Our target is a DUF4426 domain-containing protein.

Here is its sequence: MPRLISRSLALLALFALATSAPAAGNLAPQTSSQSSVTVKVTPQSLAGAEWAFELVFDTHTQDLKDEPLNSAVLVVDGGAPSAATDWKGDAPGGHHRKGVLRFKAPPGSAANVELRLKRPAESAPRVFRWQLR

And here is the minibinder we start from: MKKLKGKYKLKYIKFDDILYVFLRREDEKEWISLGEFVGDTDKILEIIIKKLKEQIENLEIVGNVQ

Structure prediction before any mutation:
């Protein structure tokens, strides 16, 4: 029992300490550049029954084999994670890939939107955040 | 104990020490979250798969990329 309480408190404390980055604009593109691969994510629609995010991958050195349909998690307002429902984009391979990733819209109003993406051979997620309110 | 008939798919996504697990019937569109698990993700996933195979007759595993 005490260990479970301690883990929960530590997670909450770490979350509270992650406030150093400037807030993104409403639906501004978010970019992550590391490991010689740049990923840009742009929300296209965060209204209605489905949410859509454009993903653009660019590299000078790697063969881009990502499968975004099976590699992304959406978390809204700290709620339950959601899996992607659809990916329509460039086939795996090459140095530049673009596509649209879709999720079922969560119920209710959304304030904080977080997309977590697992890239091949990267242990930590790439995290993209938007503050809608 | 009766096992559930039908085909199910399990999707998992590993992020460092965090594991996300989803389950779906083959003939449905929606993935149901089984939860977010923190710790030894390989061992946790092994336990989850073992328990699900005890309850589901036909389970296909769909993992995230490496």
């Amino acid at each position: 029992m005490p260990r479970l309480i301690s883990r929960s408190l530590a997670l909450l404390a770490l979350f509270a300490l992650a406030t150093s980055a400037p807030a993104a604009g409403n639906l501004a593109p978010q970019t992550s550049s590391q490991s010689s691969v740049t990923v840009k994510v742009t929300p296209q629609s965060l209204a209605g029954a489905e949410w859509a995010f454009e993903l653009v991958f660019d590299t000078h050195t790697q063969d881009l084999k990502d499968e975004p349909l099976n590699s992304a998690v959406l978390v809204v307002d700290g709620g339950a994670p959601s899996a992607a429902t659809d990916w329509k984009g460039d086939a795996p391979g090459g140095h530049h890939r673009k596509g649209v990733l879709r999720f079922k819209a969560p119920p209710g109003s959304a304030a904080n939107v977080e997309l977590r993406l697992k890239r091949p051979a990267e242990s930590a997620p790439r995290v993209f955040r938007w503050q809608l309110r | 104990m009766k096992k559930l008939k039908g085909k199910y798919k399990l999707k998992y996504i590993k992020f460092d020490d965090i594991l996300y697990v989803f389950l779906r019937r083959e003939d449905e569109k929606e993935w149901i979250s089984l939860g977010e698990f923190v710790g030894d993700t390989d061992k946790i996933l092994e336990i989850i798969i073992k328990k699900l195979k005890e309850q589901i007759e036909n389970l296909e595993i769909v993992g995230n990329v490496q």

Every structure and every effect on binding that follows comes from computation, not from measurement.

We begin with S33F, and predicted binding is stronger. Ser33, on the binder's third strand, only grazes the target's Pro81, whereas phenylalanine rests against both Ala80 and Pro81. Covering that small nonpolar patch seems to outweigh a contact lost between binder Ile13 and target Val73. This mutant becomes the running best.

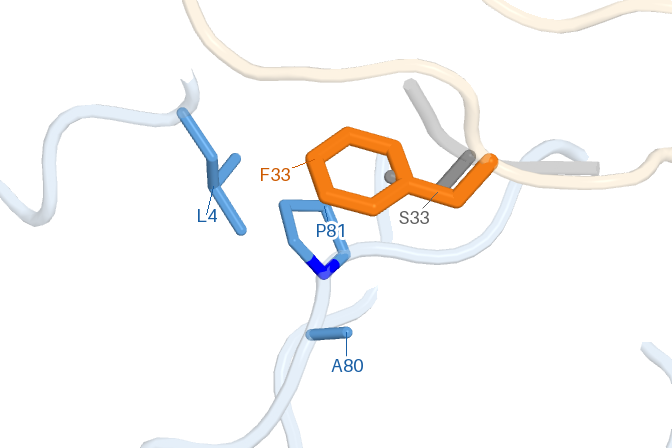
S33F near target Ala80 and Pro81, with the old side chain gray, the new one orange and target residues blue. The close-ups each come from a single predicted structure, whose polar contacts are dashed; the description keeps to bonds found in a majority of the models.

Next comes Y20W, on the second strand, and predicted binding is much weaker. Tyr20 lies against the target's Val73 and Pro81 and hydrogen-bonds to its Arg116. Tryptophan yields no reliable pose, so we can only infer that its bulk, or the missing hydroxyl, is responsible.

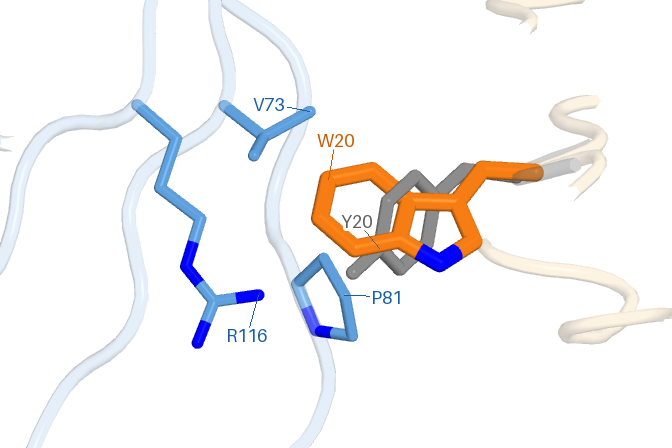
Y20W with target Val73, Pro81 and Arg116.

K11H/F33S/E36R makes predicted binding much weaker. Lys11, on the first strand, hydrogen-bonds to the target backbone at Leu69 and Ala84; the shorter histidine keeps only the packing against Asn70. Ser33 gives up the target's Ala80, and position 36 has no lasting contact either way. Either loss could matter.

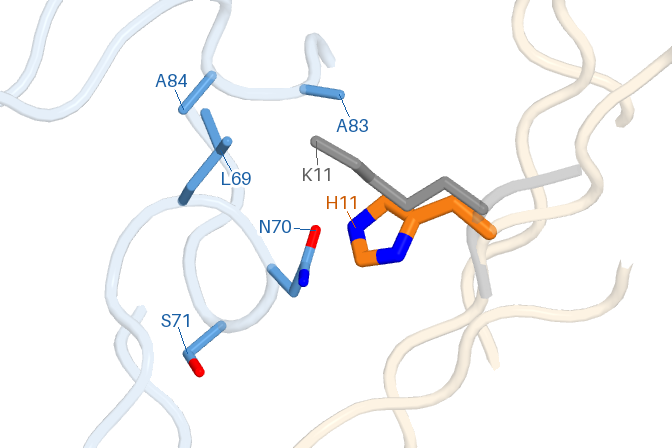
K11H with target Leu69, Asn70 and Ala84.

With K11Q/V38P/Q66L, predicted binding is again much weaker. Gln11 lacks lysine's hydrogen bonds to the target backbone, and binder Asp16 stops packing against target Ser123. Pro38 stays clear of the target but may distort the third strand. New contacts, from Leu66 to target Pro120 and Ala121 and from Val62 to target Asn70, evidently don't compensate.

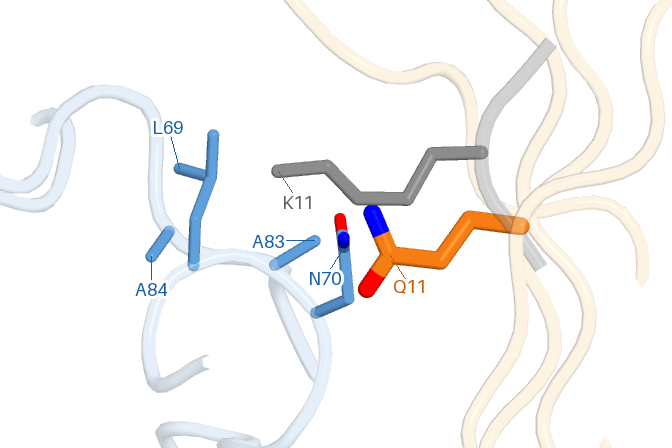
K11Q with target Leu69, Asn70, Ala83 and Ala84.

Now take F15Q, on the first strand: predicted binding is much stronger. Phe15 lies against the target's Val73, Arg116, Leu117, Lys118 and Pro125. Glutamine keeps Arg116, Lys118 and Pro125 and adds hydrogen bonds to the backbone of Ser71 and Arg116. Meanwhile, target Val73 trades binder Phe22 for Ile13. A slimmer, flexible side chain apparently fits here better than a ring. F15Q joins S33F in the running best.

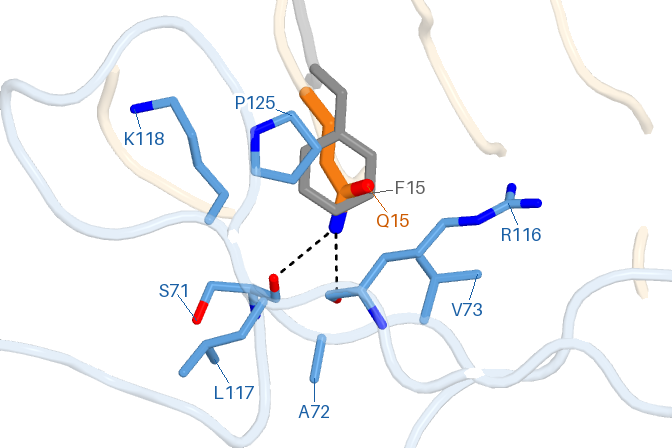
F15Q among target Ser71, Val73, Arg116, Lys118 and Pro125.

N64L, in a loop near the binder's C-terminus, gives much weaker predicted binding. Asn64 touches the target's Ser71, and leucine reaches Glu67 and Asn70 as well. These neighbours are all polar, so the broader contact may simply put a greasy group where it is poorly matched.

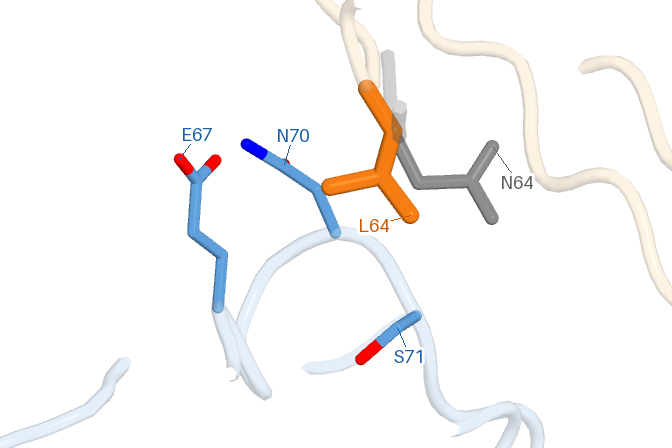
N64L by target Glu67, Asn70 and Ser71, with the old binder laid onto the new pose.

For K11R/E30D/E36R, predicted binding is much weaker. Arg11 keeps lysine's hydrogen bonds to target Leu69 and Asn70 and adds the backbone of Ala84, while Asp30, in a binder loop, forms a salt bridge with target Lys104. Against that, position 36 loses a faint touch on target Pro81, and binder Trp31 no longer packs against target Ala83. The contacts don't readily explain so large a drop.

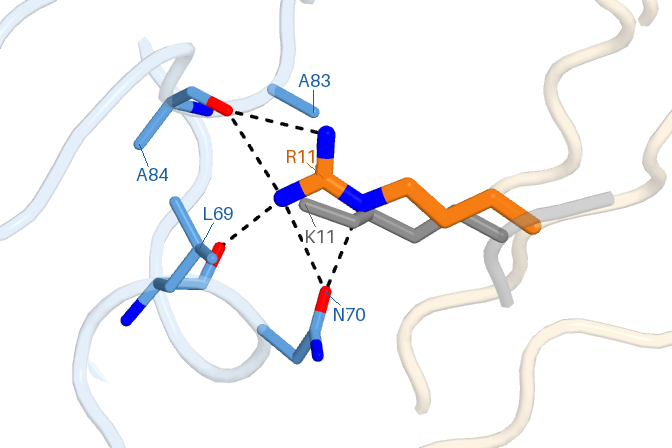
K11R beside target Leu69, Asn70, Ala83 and Ala84.

F33R leaves predicted binding much weaker. The ring that covered the target's Ala80 and Pro81 is gone, and the mutant cannot be placed with confidence. Presumably a charged side chain is a poor partner for that nonpolar patch.

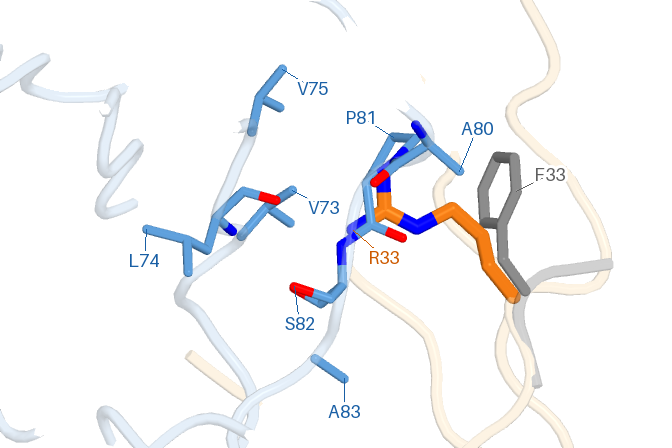
F33R laid onto the earlier design's pose, near target Val73, Ala80 and Pro81.

With V62I, on the fourth strand, predicted binding is essentially unchanged. Valine has no lasting contact, and the slightly larger isoleucine just brushes the target's Asn70. Binder Gln66 gains hydrogen bonds to target Lys118 and Ala121, without evident benefit. We keep valine.

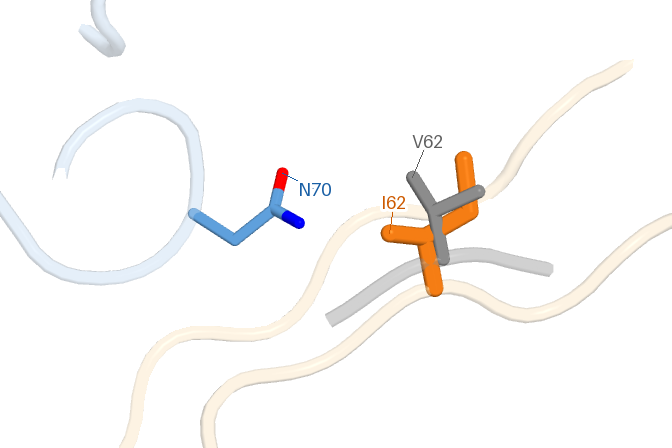
V62I beside target Asn70.

I32D, on the third strand, also leaves predicted binding about the same. Neither side chain steadily engages the target, which is probably why even a switch from hydrophobic to charged is tolerated. The running best stays as it is.

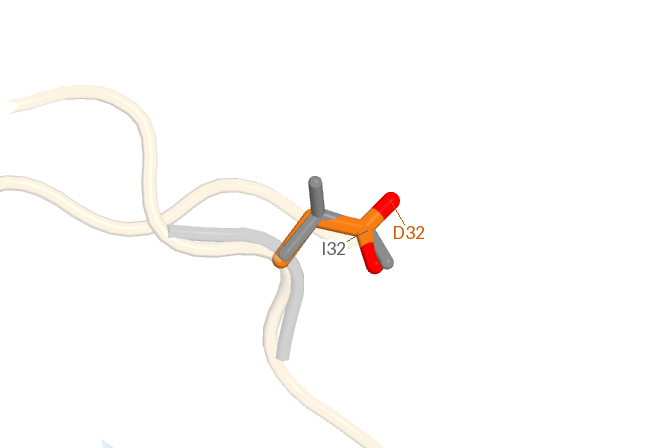
I32D, with no target residue near enough to draw.

Q15M/E30A/I32D makes predicted binding stronger. Methionine gives up glutamine's hydrogen bonds, but adds packing against the target's Ala72, Val73 and Leu117 while retaining Arg116, Lys118 and Pro125. Ala30 touches target Lys104 as glutamate did, Asp32 stays out of contact, and binder Lys11 regains its bond to the backbone of target Ala84. It is tempting to credit methionine's flexible, hydrophobic fit, but although I32D alone was neutral, nothing separates Q15M from E30A. All three replacements enter the running best.

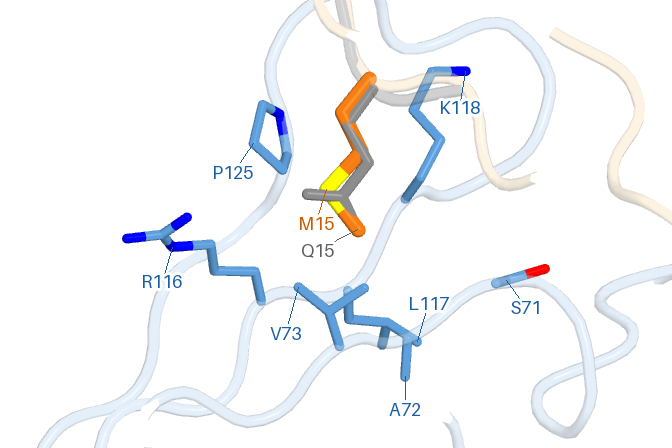
Q15M among target Ala72, Val73, Arg116, Leu117, Lys118 and Pro125.

Back on the fourth strand, G63N gives much weaker predicted binding. Glycine and asparagine both merely skim the target's Asn70, and elsewhere binder Ala30 loses target Lys104. That explains little; perhaps the binder's own fold needs glycine's small size or backbone freedom here.

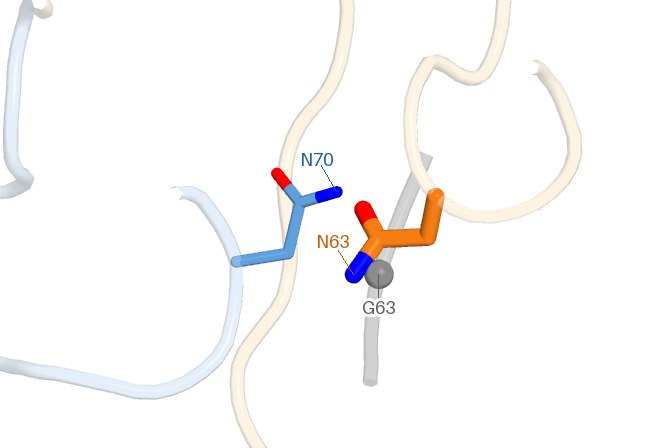
G63N beside target Asn70.

With Y20L, predicted binding is much weaker, and no dependable pose emerges. Leucine is hydrophobic, but it can neither offer the target's Val73 and Pro81 a flat ring nor hydrogen-bond to Arg116. Together with the tryptophan mutant, this suggests a need for tyrosine's particular shape and hydroxyl.

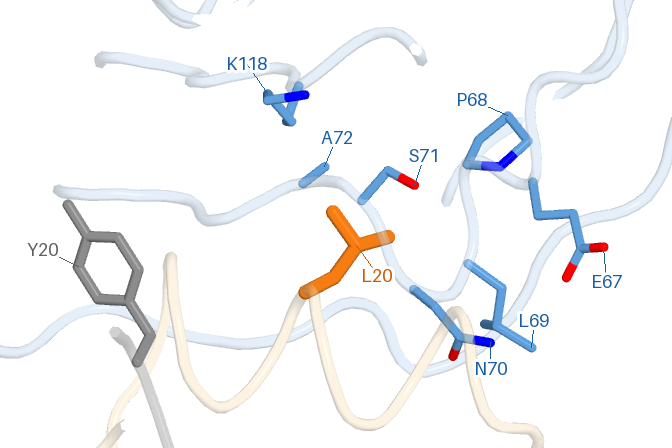
Y20L laid onto the earlier design's pose, with target Leu69, Asn70, Ser71 and Lys118.

A30S makes no appreciable difference to predicted binding. Serine sits against the target's Lys104 just as alanine does, so a hydroxyl seems to add nothing in this loop. Alanine stays.

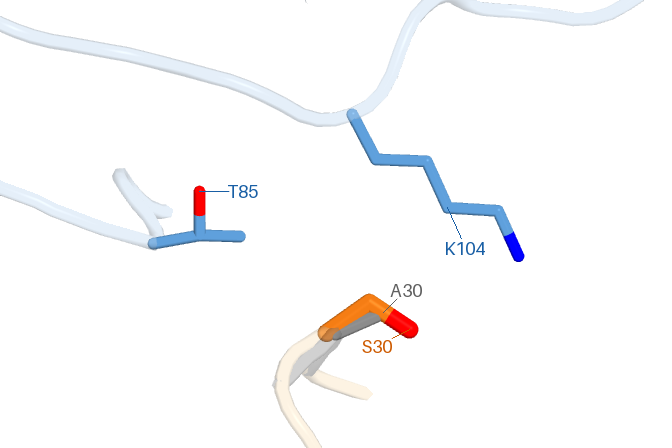
A30S near target Thr85 and Lys104.

What about M15W? Predicted binding is much weaker. Tryptophan loses methionine's contacts with target Ala72 and Leu117, and the binder shifts. Its Lys11 and Ile13 stop packing against target Asn70 and Ser71, respectively, and its Asp16 loses a backbone hydrogen bond to target Ser123. The large, rigid ring probably pries the first strand out of place.

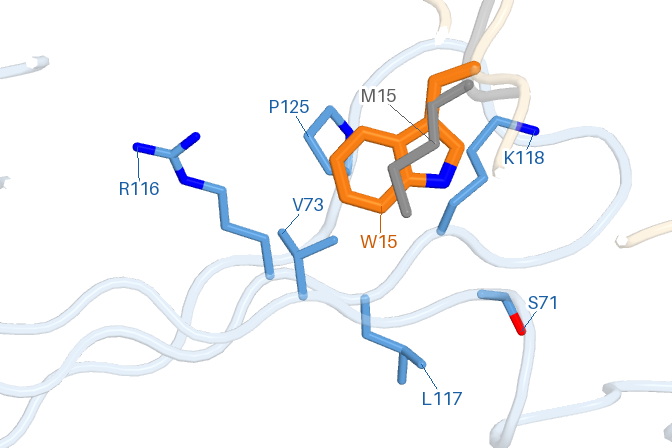
M15W by target Val73, Arg116, Lys118 and Pro125, with the old binder laid onto the new pose.

On the second strand, F22K makes predicted binding much weaker. Phe22 lies across the target's Pro81, Ser82 and Ala83. Lysine only brushes Ala80 and Pro81, with the binder docked differently. This uncharged stretch of loop seems to offer a charge little in return.

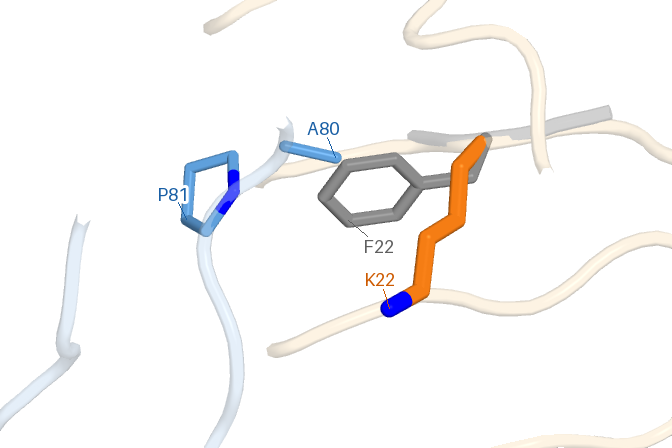
F22K by target Ala80 and Pro81, with the old binder laid onto the new pose.

With F22M, predicted binding is weaker, though less dramatically. Methionine still covers the target's Pro81, Ser82 and Ala83, but binder Lys11 loses its bond to the backbone of target Ala84. A flexible hydrophobic chain apparently does only part of a flat ring's job.

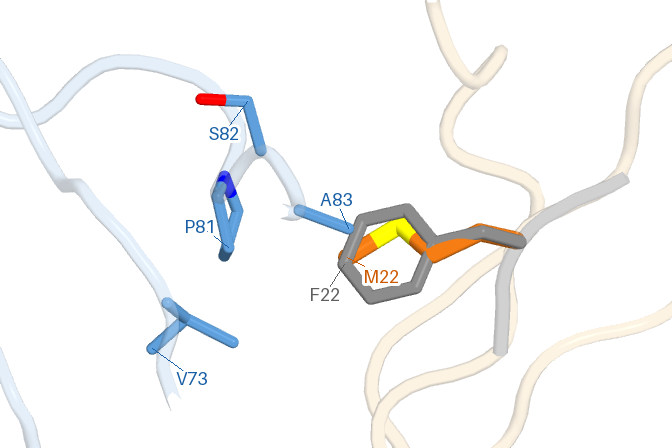
F22M against target Pro81, Ser82 and Ala83.

F22E gives much weaker predicted binding, with no trustworthy pose to inspect. Glutamate removes the ring that covered the target's Pro81, Ser82 and Ala83. Since lysine also fares badly, charge of either sign looks unsuitable here.

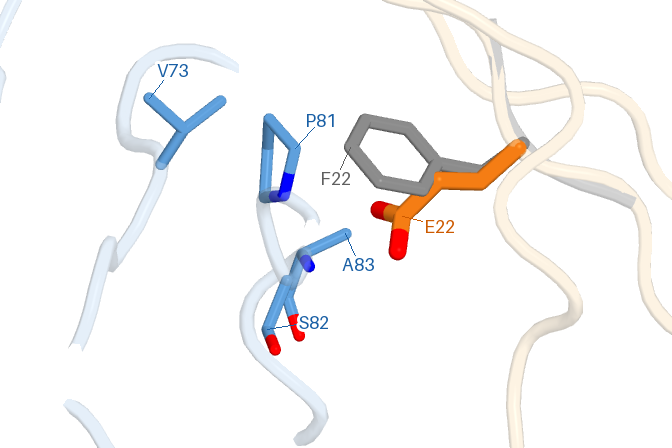
F22E laid onto the earlier design's pose, near target Pro81, Ser82 and Ala83.

So the best design overall is F15M/E30A/I32D/S33F. Its predicted binding is much stronger than that of the starting design, and its interface is modelled with confidence.

Here is its sequence: MKKLKGKYKLKYIKMDDILYVFLRREDEKAWDFLGEFVGDTDKILEIIIKKLKEQIENLEIVGNVQ

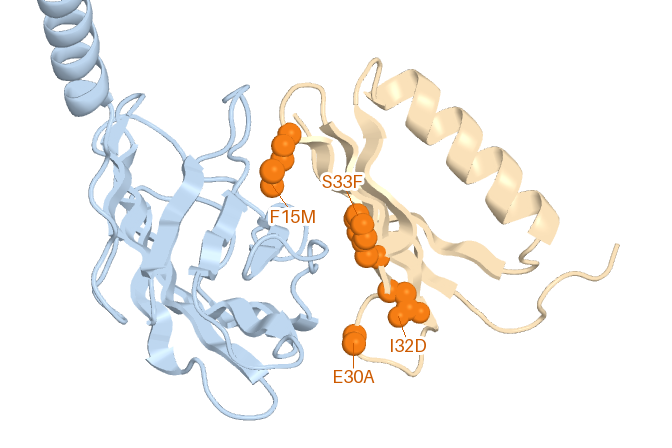
The whole final complex, with the target pale blue, the binder pale orange and side chains that differ from the start as orange spheres.

What, then, does this target want? The predictions favor aromatic side chains along its loop from Ala80 to Ala84. The binder's Phe33 covers Ala80 and Pro81, its Phe22 spans Pro81 to Ala83, and its Trp31 meets Ala83 and the backbone of Ala84. Beside them, binder Tyr20 bridges target Val73 and Pro81 and hydrogen-bonds to Arg116, a role neither tryptophan nor leucine fills.

On the binder's first strand, they favor a flexible, unbranched side chain at position 15, methionine or glutamine, facing the target's Arg116, Lys118 and Pro125. Binder Ile13 and Asp16 flank it with packing and a backbone hydrogen bond. Lysine appears preferred at position 11, where it reaches the target backbone, although its replacements were never tried alone. Binder positions 30, 32 and 62 tolerate some variation.

And the predictions argue against charge at binder positions 22 and 33, bulky rings at 15, asparagine in place of Gly63, and leucine at 64, where extra contact with a polar surface comes with much weaker predicted binding.